Scientist: The target is an Lrp/AsnC family transcriptional regulator, the leucine-responsive regulatory protein from Cohnella: MVNQAIDDIDLRILNALLNNALLSNKEIGETVHLTGQAVGARVRKLQDLGVIEGYTLRWNPELIGLHVHAFLIVFMNANHTHQAFLEFVRSTEAVTEVHRVGGEGCYWLRVRISTVAALNKLLEDVLKFGNYKLSISIEKVK

The starting design is an 81-residue minibinder: GLRVLKETKPMEASEALKELQKLSAKYAKSKSFRKSAPILLEFLRQQAAKGDESVKYKLRASADEDDPDFNDVRVELIARR

A model of the two together, with the target as the first chain:
């Protein structure tokens, strides 16, 4: 049944929230020509369907002392299970994003960490699971 | 595409440090190299101080094919046990 399908108005509401999640339902309604109540119902539908998974904020880690931004490609050693690696990265706060990738390597990691010394310790731990390629983030473009 | 300008053999940390110092001087005009090199130099300096010969490092320097003046040379570090 597709009576809960996402329509054009739902997509415009979603886009407004993607640009500014602090917009009220009334403010959104002014742009999509709906009441605040009608917008609220559509937002709840988007949440119930899982289109909206939650809300967060954008932040600047460097301004709070996380001066090293790096990416890793990890090449898993045949003698280690992926489960152990996943437990490690999921429990490691400096690893802020992990993807299992097709192509080069097994996993892609984003690391945000305070010092090179801390990076060294993290990479010693990564070497227990496999080899890595380390790239330093040069510039955030988007 | 990327054009590989230099790819080293696997080396001990102390040798990789010397090689990175040489590349840093060669590509001193590159904004990307200048941004990453201080971090990688300190990383290799700390690894060399540990003396763990079981880990080898490669350096790979590359540039975009449409960057004939090498204004944006990038460097990656690959570690192997």
């Amino acid at each position: 049944m597709v009576n809960q399908a996402i329509d054009d108005i739902d997509l415009r509401i979603l886009n407004a929230l993607l640009n500014n999640a602090l917009l009220s339902n009334k403010e959104i309604g002014e742009t999509v020509h709906l009441t605040g109540q009608a917008v609220g119902a559509r937002v709840r539908k988007l949440q119930d369907l899982g289109v909206i998974e939650g809300y967060t904020l954008r932040w600047n880690p460097e301004l709070i002392g996380l001066h090293v931004h790096a990416f890793l490609i990890v090449f898993m050693n045949a003698n280690h299970t992926h489960q152990a690696f996943l437990e490690f990265v999921r429990s490691t706060e400096a690893v802020t994003e992990v993807h299992r990738v097709g192509g080069e390597g097994c996993y892609w990691l984003r690391v945000r960490i305070s010092t090179v010394a801390a990076l060294n310790k993290l990479l010693e731990d990564v070497l227990k699971f496999g080899n890595y390629k380390l790239s330093i983030s040069i510039e955030k473009v988007k | 595409g990327l054009r590989v300008l230099k790819e080293t053999k696997p080396m001990e940390a102390s040798e990789a440090l010397k090689e990175l110092q040489k590349l840093s001087a060669k590509y001193a005009k590159s904004k990307s190299f200048r941004k990453s090199a201080p971090i990688l130099l300190e990383f290799l300096r700390q690894q060399a101080a540990k003396g763990d010969e079981s880990v080898k490092y490669k350096l790979r320097a590359s540039a975009d094919e449409d960057d004939p003046d090498f204004n944006d040379v990038r460097v990656e570090l690959i570690a192997r046990r």

How does it sit?

Colleague: All structures and binding outcomes here are computed, not measured. The binder's second helix lies across target Val116, Asn120, Leu123, Leu134, Ile136 and Ile138. Its third strand pairs with a target strand through backbone hydrogen bonds to Tyr132 and Leu134. Binder Glu76 and Lys50 form salt bridges with target Lys133 and Glu124, respectively, and binder Val55 reaches from a loop to target Leu127.

Scientist: If Q46L and K50A are made, does binding suffer?

Colleague: No, it is predicted to hold steady. On the binder's helix, Leu46 still touches target Val116 and Ala117 but cannot keep glutamine's hydrogen bond to Asn120. Binder Gln47 also loses its bond there, and Ala50 gives up the salt bridge. These polar links may be dispensable, or new packing may offset their loss. The starting design remains the incumbent, the best so far.

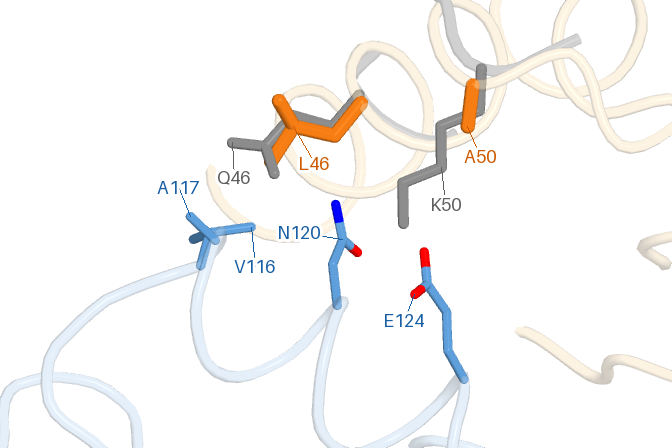
Q46L and K50A beside target Val116, Ala117, Asn120 and Glu124, with old side chains gray, new ones orange and target residues blue. Throughout, dashed lines are the polar contacts of just the one model drawn; the discussion ignores those that don't recur across predictions.

Scientist: Is binding preserved, improved or reduced following L40V?

Colleague: Reduced, in the prediction. The binder's Leu40 reaches from the helix to target Leu134 and Ile136, whereas valine only grazes Ile136. It is probably too short for this hydrophobic patch, so leucine stays.

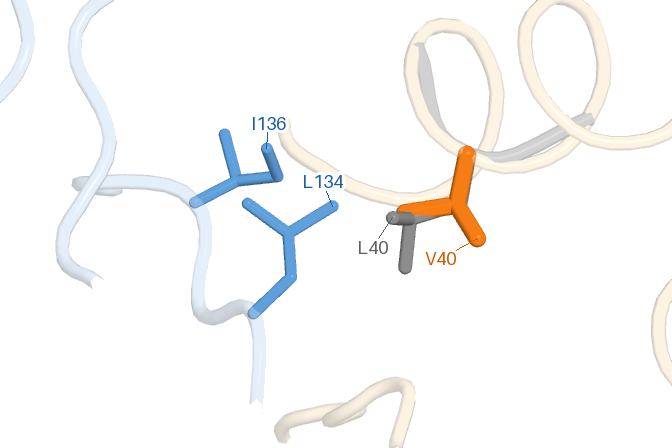
L40V with target Leu134 and Ile136.

Scientist: Can you tell me whether E42G with F43Y damages the interface?

Colleague: Yes, binding is expected to suffer. Glycine loses most of binder Glu42's contact with target Val116 and may loosen the helix. Binder Tyr43 keeps phenylalanine's contacts with target Asn120 and Leu123 and adds a hydrogen bond to Tyr132. Either substitution could be responsible, and neither is kept.

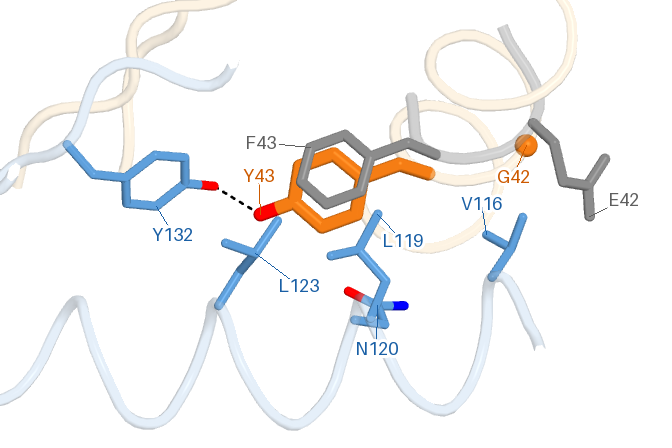
F43Y and E42G with target Val116, Asn120, Leu123 and Tyr132.

Scientist: Is it correct to say that the design with E42H, Q46F and V55M outperforms the incumbent?

Colleague: No, it is predicted to fare far worse. The original residues touch target Val116, Ala117, Asn120 and Leu127, but the new design cannot be placed reliably, so contacts cannot explain the loss. The incumbent stands.

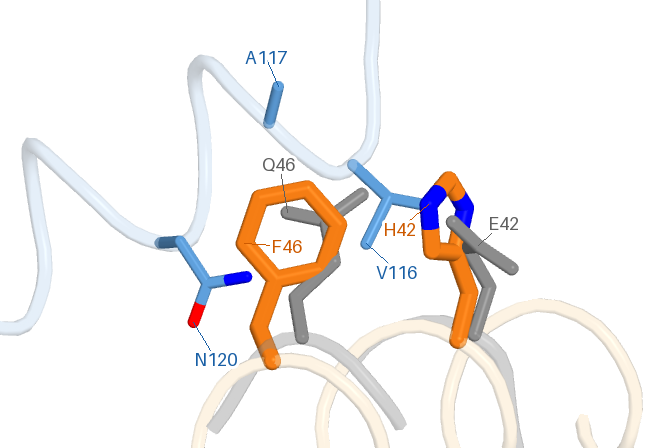
Q46F and E42H with target Val116, Ala117 and Asn120.

Scientist: Would binding suffer with E76F and R81V?

Colleague: Yes, predicted binding falls sharply, and both are dropped. On the binder's strand, Phe76 still lies against target Lys133 but loses glutamate's salt bridge to it and hydrogen bond to Ser135. Binder Val81 retains the backbone bond to target Asn131. The lost polar pairing is a plausible cause, though it is not isolated.

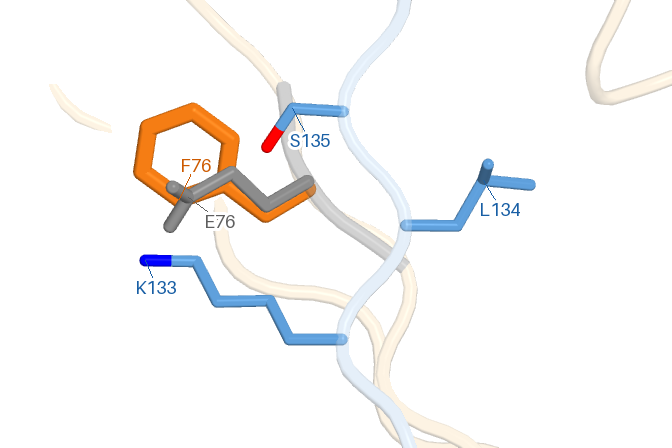
E76F with target Lys133, Leu134 and Ser135.

Scientist: Does V55I preserve, improve or reduce binding?

Colleague: It improves predicted binding. This binder loop residue rests on target Leu127 before and after, so isoleucine's extra carbon may simply fill the same hydrophobic contact better. The design becomes the incumbent.

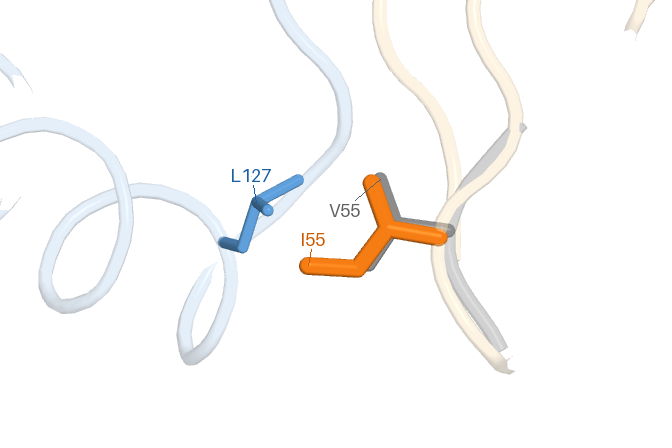
V55I with target Leu127.

Scientist: Can you say whether A79L damages the interface?

Colleague: Yes, modelled binding suffers badly. Like alanine, leucine on the binder's strand touches target Tyr132 and bonds to its backbone. It also reaches target Leu127 and Asn131, while binder Arg80 loses contact with Asn131. The extra bulk probably crowds the paired strands, so alanine stays.

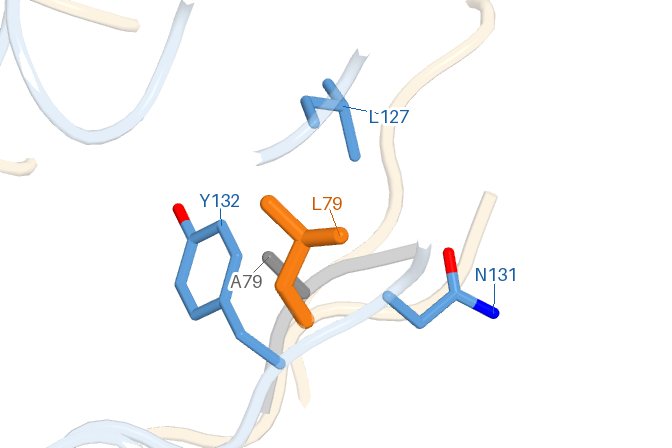
A79L with target Leu127, Asn131 and Tyr132.

Scientist: Is it fair to say that R81L outperforms the incumbent?

Colleague: No, it is predicted to underperform. The binder's terminal Arg81 makes a backbone hydrogen bond to target Asn131, while leucine merely brushes Leu127 and Asn131. Valine keeps that bond in the earlier design, so arginine is not required for it; leucine may shift the chain end. Arginine stays.

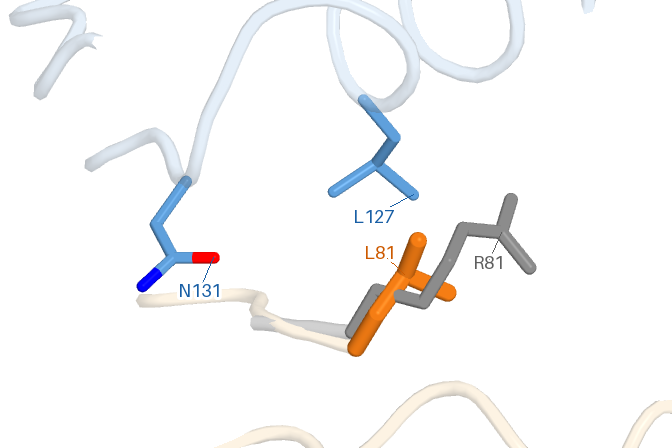
R81L with target Leu127 and Asn131.

Scientist: If F43L and I78Y are made, does binding suffer?

Colleague: No, computed binding actually improves. On the binder's helix, Leu43 keeps phenylalanine's contacts with target Asn120 and Leu123, adding Leu119 and a backbone hydrogen bond to Asn120. On its strand, Tyr78 lies against target Lys133 as isoleucine does, and binder Arg60 no longer sits near that like charge. Leucine may fit the target helix better than a ring, but the substitutions share the credit. Both join the incumbent.

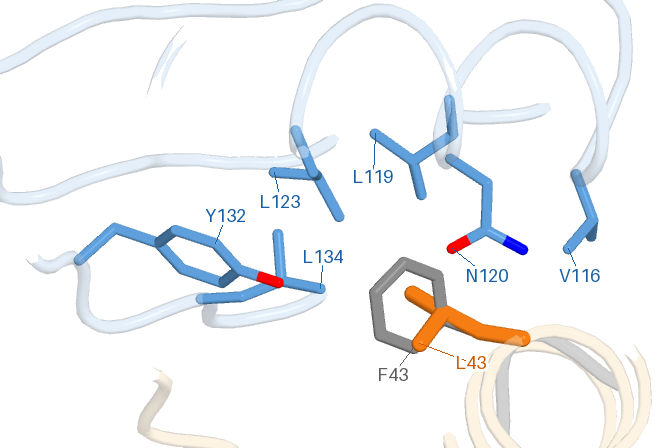
F43L with target Val116, Leu119, Asn120, Leu123, Tyr132 and Leu134.

Scientist: Is binding preserved, improved or reduced following A28P, I55V and Y78I?

Colleague: Preserved, by prediction. Binder loop position 28 has no lasting target contact either way, and the restored Val55 and Ile78 still meet target Leu127 and Lys133. This hints that Leu43 matters more than Tyr78, and that Ile55's advantage depends on context, though simultaneous changes could mask one another. The incumbent keeps Ala28, Ile55 and Tyr78.

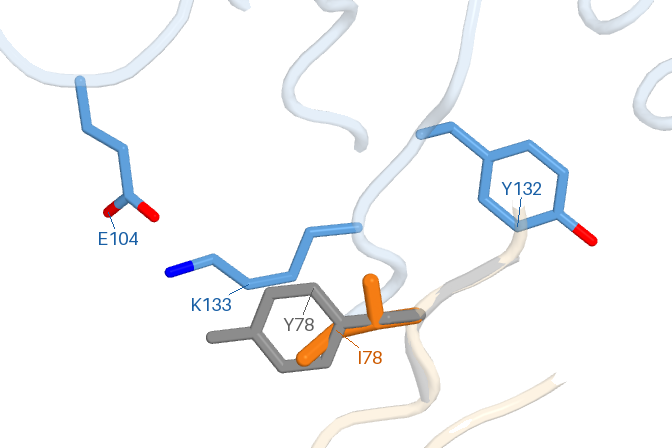
Y78I with target Glu104, Tyr132 and Lys133.

Scientist: Can you tell me whether Q46V with E76Y harms the interface?

Colleague: Yes, binding is expected to weaken. Binder Val46 touches target Asn120 without glutamine's hydrogen bond or its Ala117 contact. Binder Tyr76 lies against target Lys133 and Ser135 but makes neither of glutamate's polar links. Again an aromatic residue at 76 accompanies a loss, and neither substitution is kept.

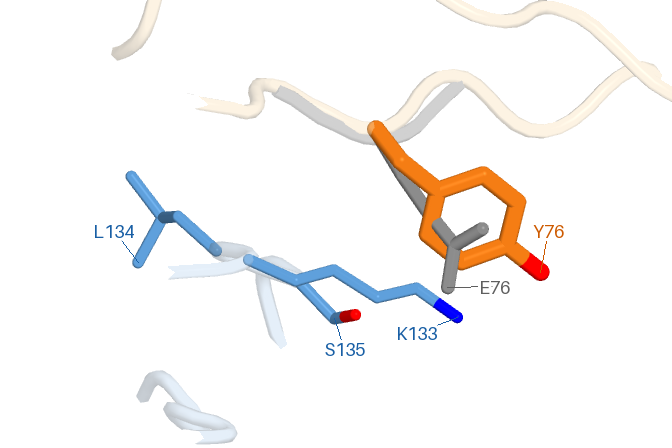
E76Y with target Lys133, Leu134 and Ser135.

Scientist: Does the design with S32D, E76D and A79R outperform the incumbent?

Colleague: No, its predicted binding is far poorer. Binder Asp32 still touches target Ile138, and Asp76 preserves the links to target Lys133 and Ser135. Binder Arg79 keeps the strand pairing and extends to target Leu127, as leucine does. Crowding at 79 would fit both results, although either aspartate could contribute. All three are dropped.

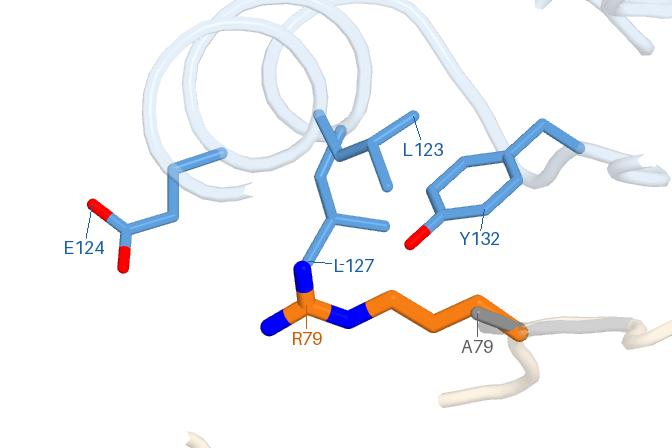
A79R with target Leu123, Glu124, Leu127 and Tyr132.

Scientist: Would binding suffer with I39V?

Colleague: No, it holds steady in the prediction. Either side chain reaches from the binder's helix to target Ile136, so the extra carbon seems unnecessary here. The incumbent retains Ile39.

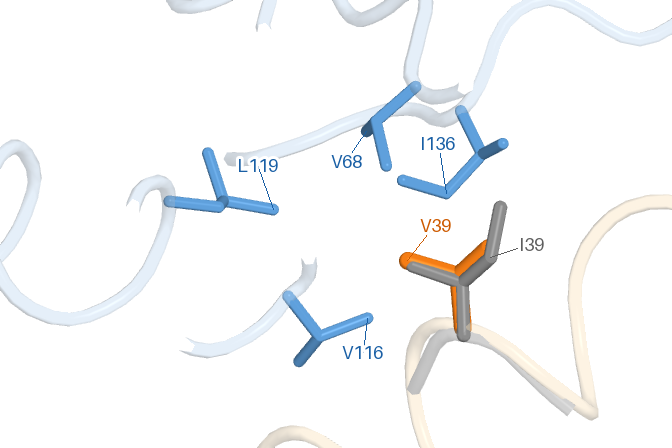
I39V with target Val68, Val116, Leu119 and Ile136.

Scientist: Do E42Y and E76W leave binding preserved, improved or reduced?

Colleague: Reduced, as modelled. Binder Tyr42 adds target Ala117 to the existing Val116 contact, but binder Leu43 and Gln46 lose their hydrogen bonds to target Asn120. Binder Trp76 keeps a hydrogen bond to target Ser135 while giving up the Lys133 salt bridge. The added packing apparently cannot repay these losses, and the incumbent stands.

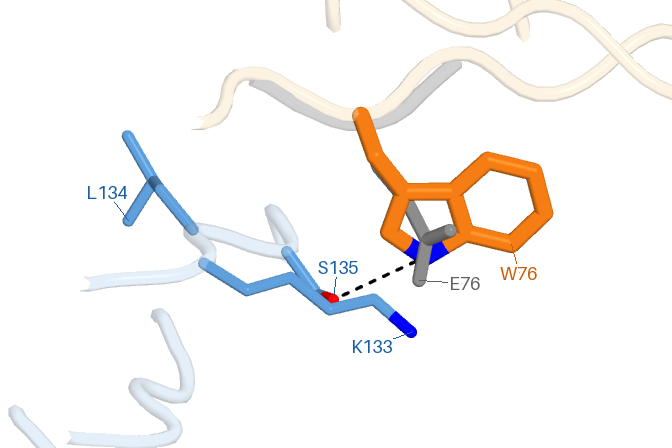
E76W with target Lys133, Leu134 and Ser135.

Scientist: Can you say whether R80L damages the interface?

Colleague: No, binding is expected to hold. Arginine and leucine at this binder strand position both rest against target Asn131, suggesting that the charge matters little. The incumbent keeps Arg80.

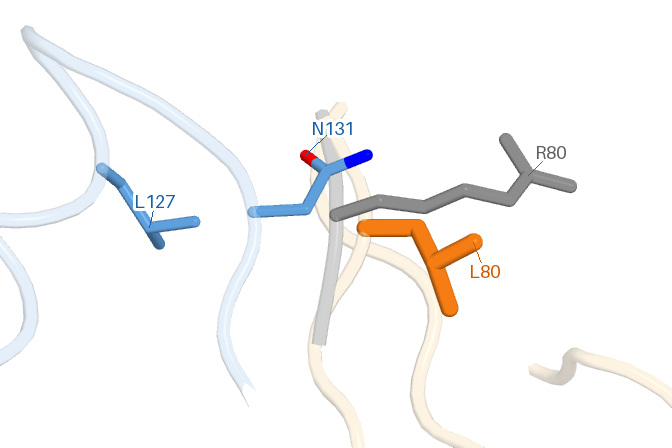
R80L with target Leu127 and Asn131.

Scientist: Is it correct to say that the design with S32G, S36A and Q46I outperforms the incumbent?

Colleague: Yes, it is predicted to bind better. Along the binder's helix, Gly32 loses most of serine's contact with target Ile138, Ala36 stays against Ile136, and Ile46 trades a hydrogen bond to Asn120 for packing. Binder Lys31 gains a salt bridge with target Glu139, while binder Ile39 and Leu40 pick up target Val116 and Leu134, respectively. The less polar face may let the helix settle more snugly, but no single substitution can be credited. All three are kept.

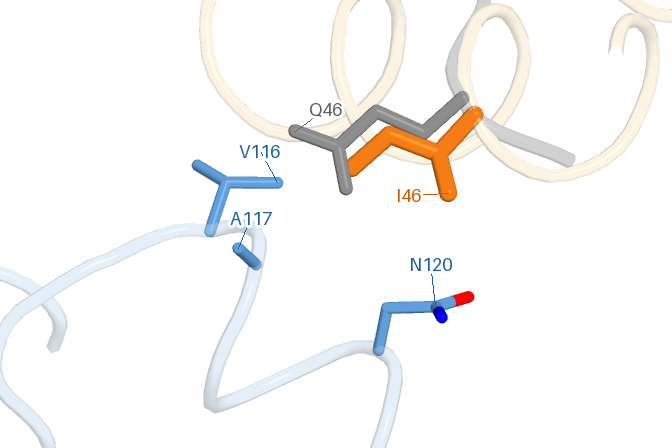
Q46I with target Val116, Ala117 and Asn120.

Scientist: Which design is best overall?

Colleague: That one, carrying S32G, S36A, F43L, Q46I, V55I and I78Y. Its interface is confidently modelled, and its predicted binding is far better than the starting design's: GLRVLKETKPMEASEALKELQKLSAKYAKSKGFRKAAPILLELLRIQAAKGDESIKYKLRASADEDDPDFNDVRVELYARR

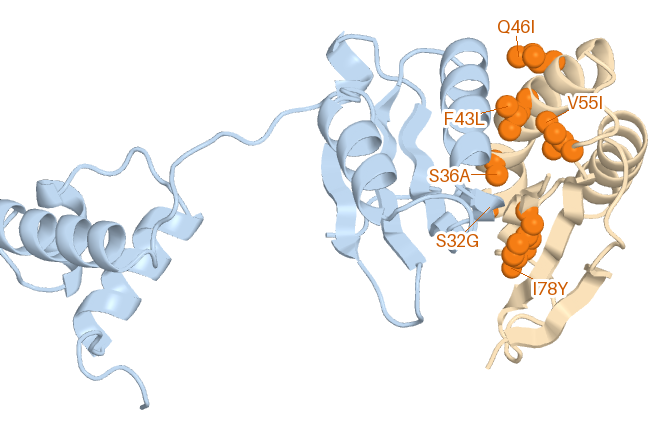
The final complex, with the target pale blue, the binder pale orange and side chains that differ from the start as orange spheres.

Scientist: So what does this target want from a binder?

Colleague: The predictions favor a largely aliphatic helix face beside a paired strand. On the binder's helix, that means leucine's reach at 40 toward target Leu134 and Ile136, and isoleucine or valine at 39. Leu43, Ala36, Ile46 and Gly32 are favored too, though only as parts of combinations. In the loop, isoleucine at 55 suits target Leu127.

On the binder's strand, the predictions favor backbone pairing at 77 and 79, a small alanine at 79, and Glu76 facing target Lys133, while 78 and 80 look more tolerant. They argue against bulk at 79, shortening Leu40 to valine, and leucine at 81. Replacing Glu76 or Glu42 also looks risky, although those losses always involve other substitutions. Extra contacts alone do not reliably improve predicted binding.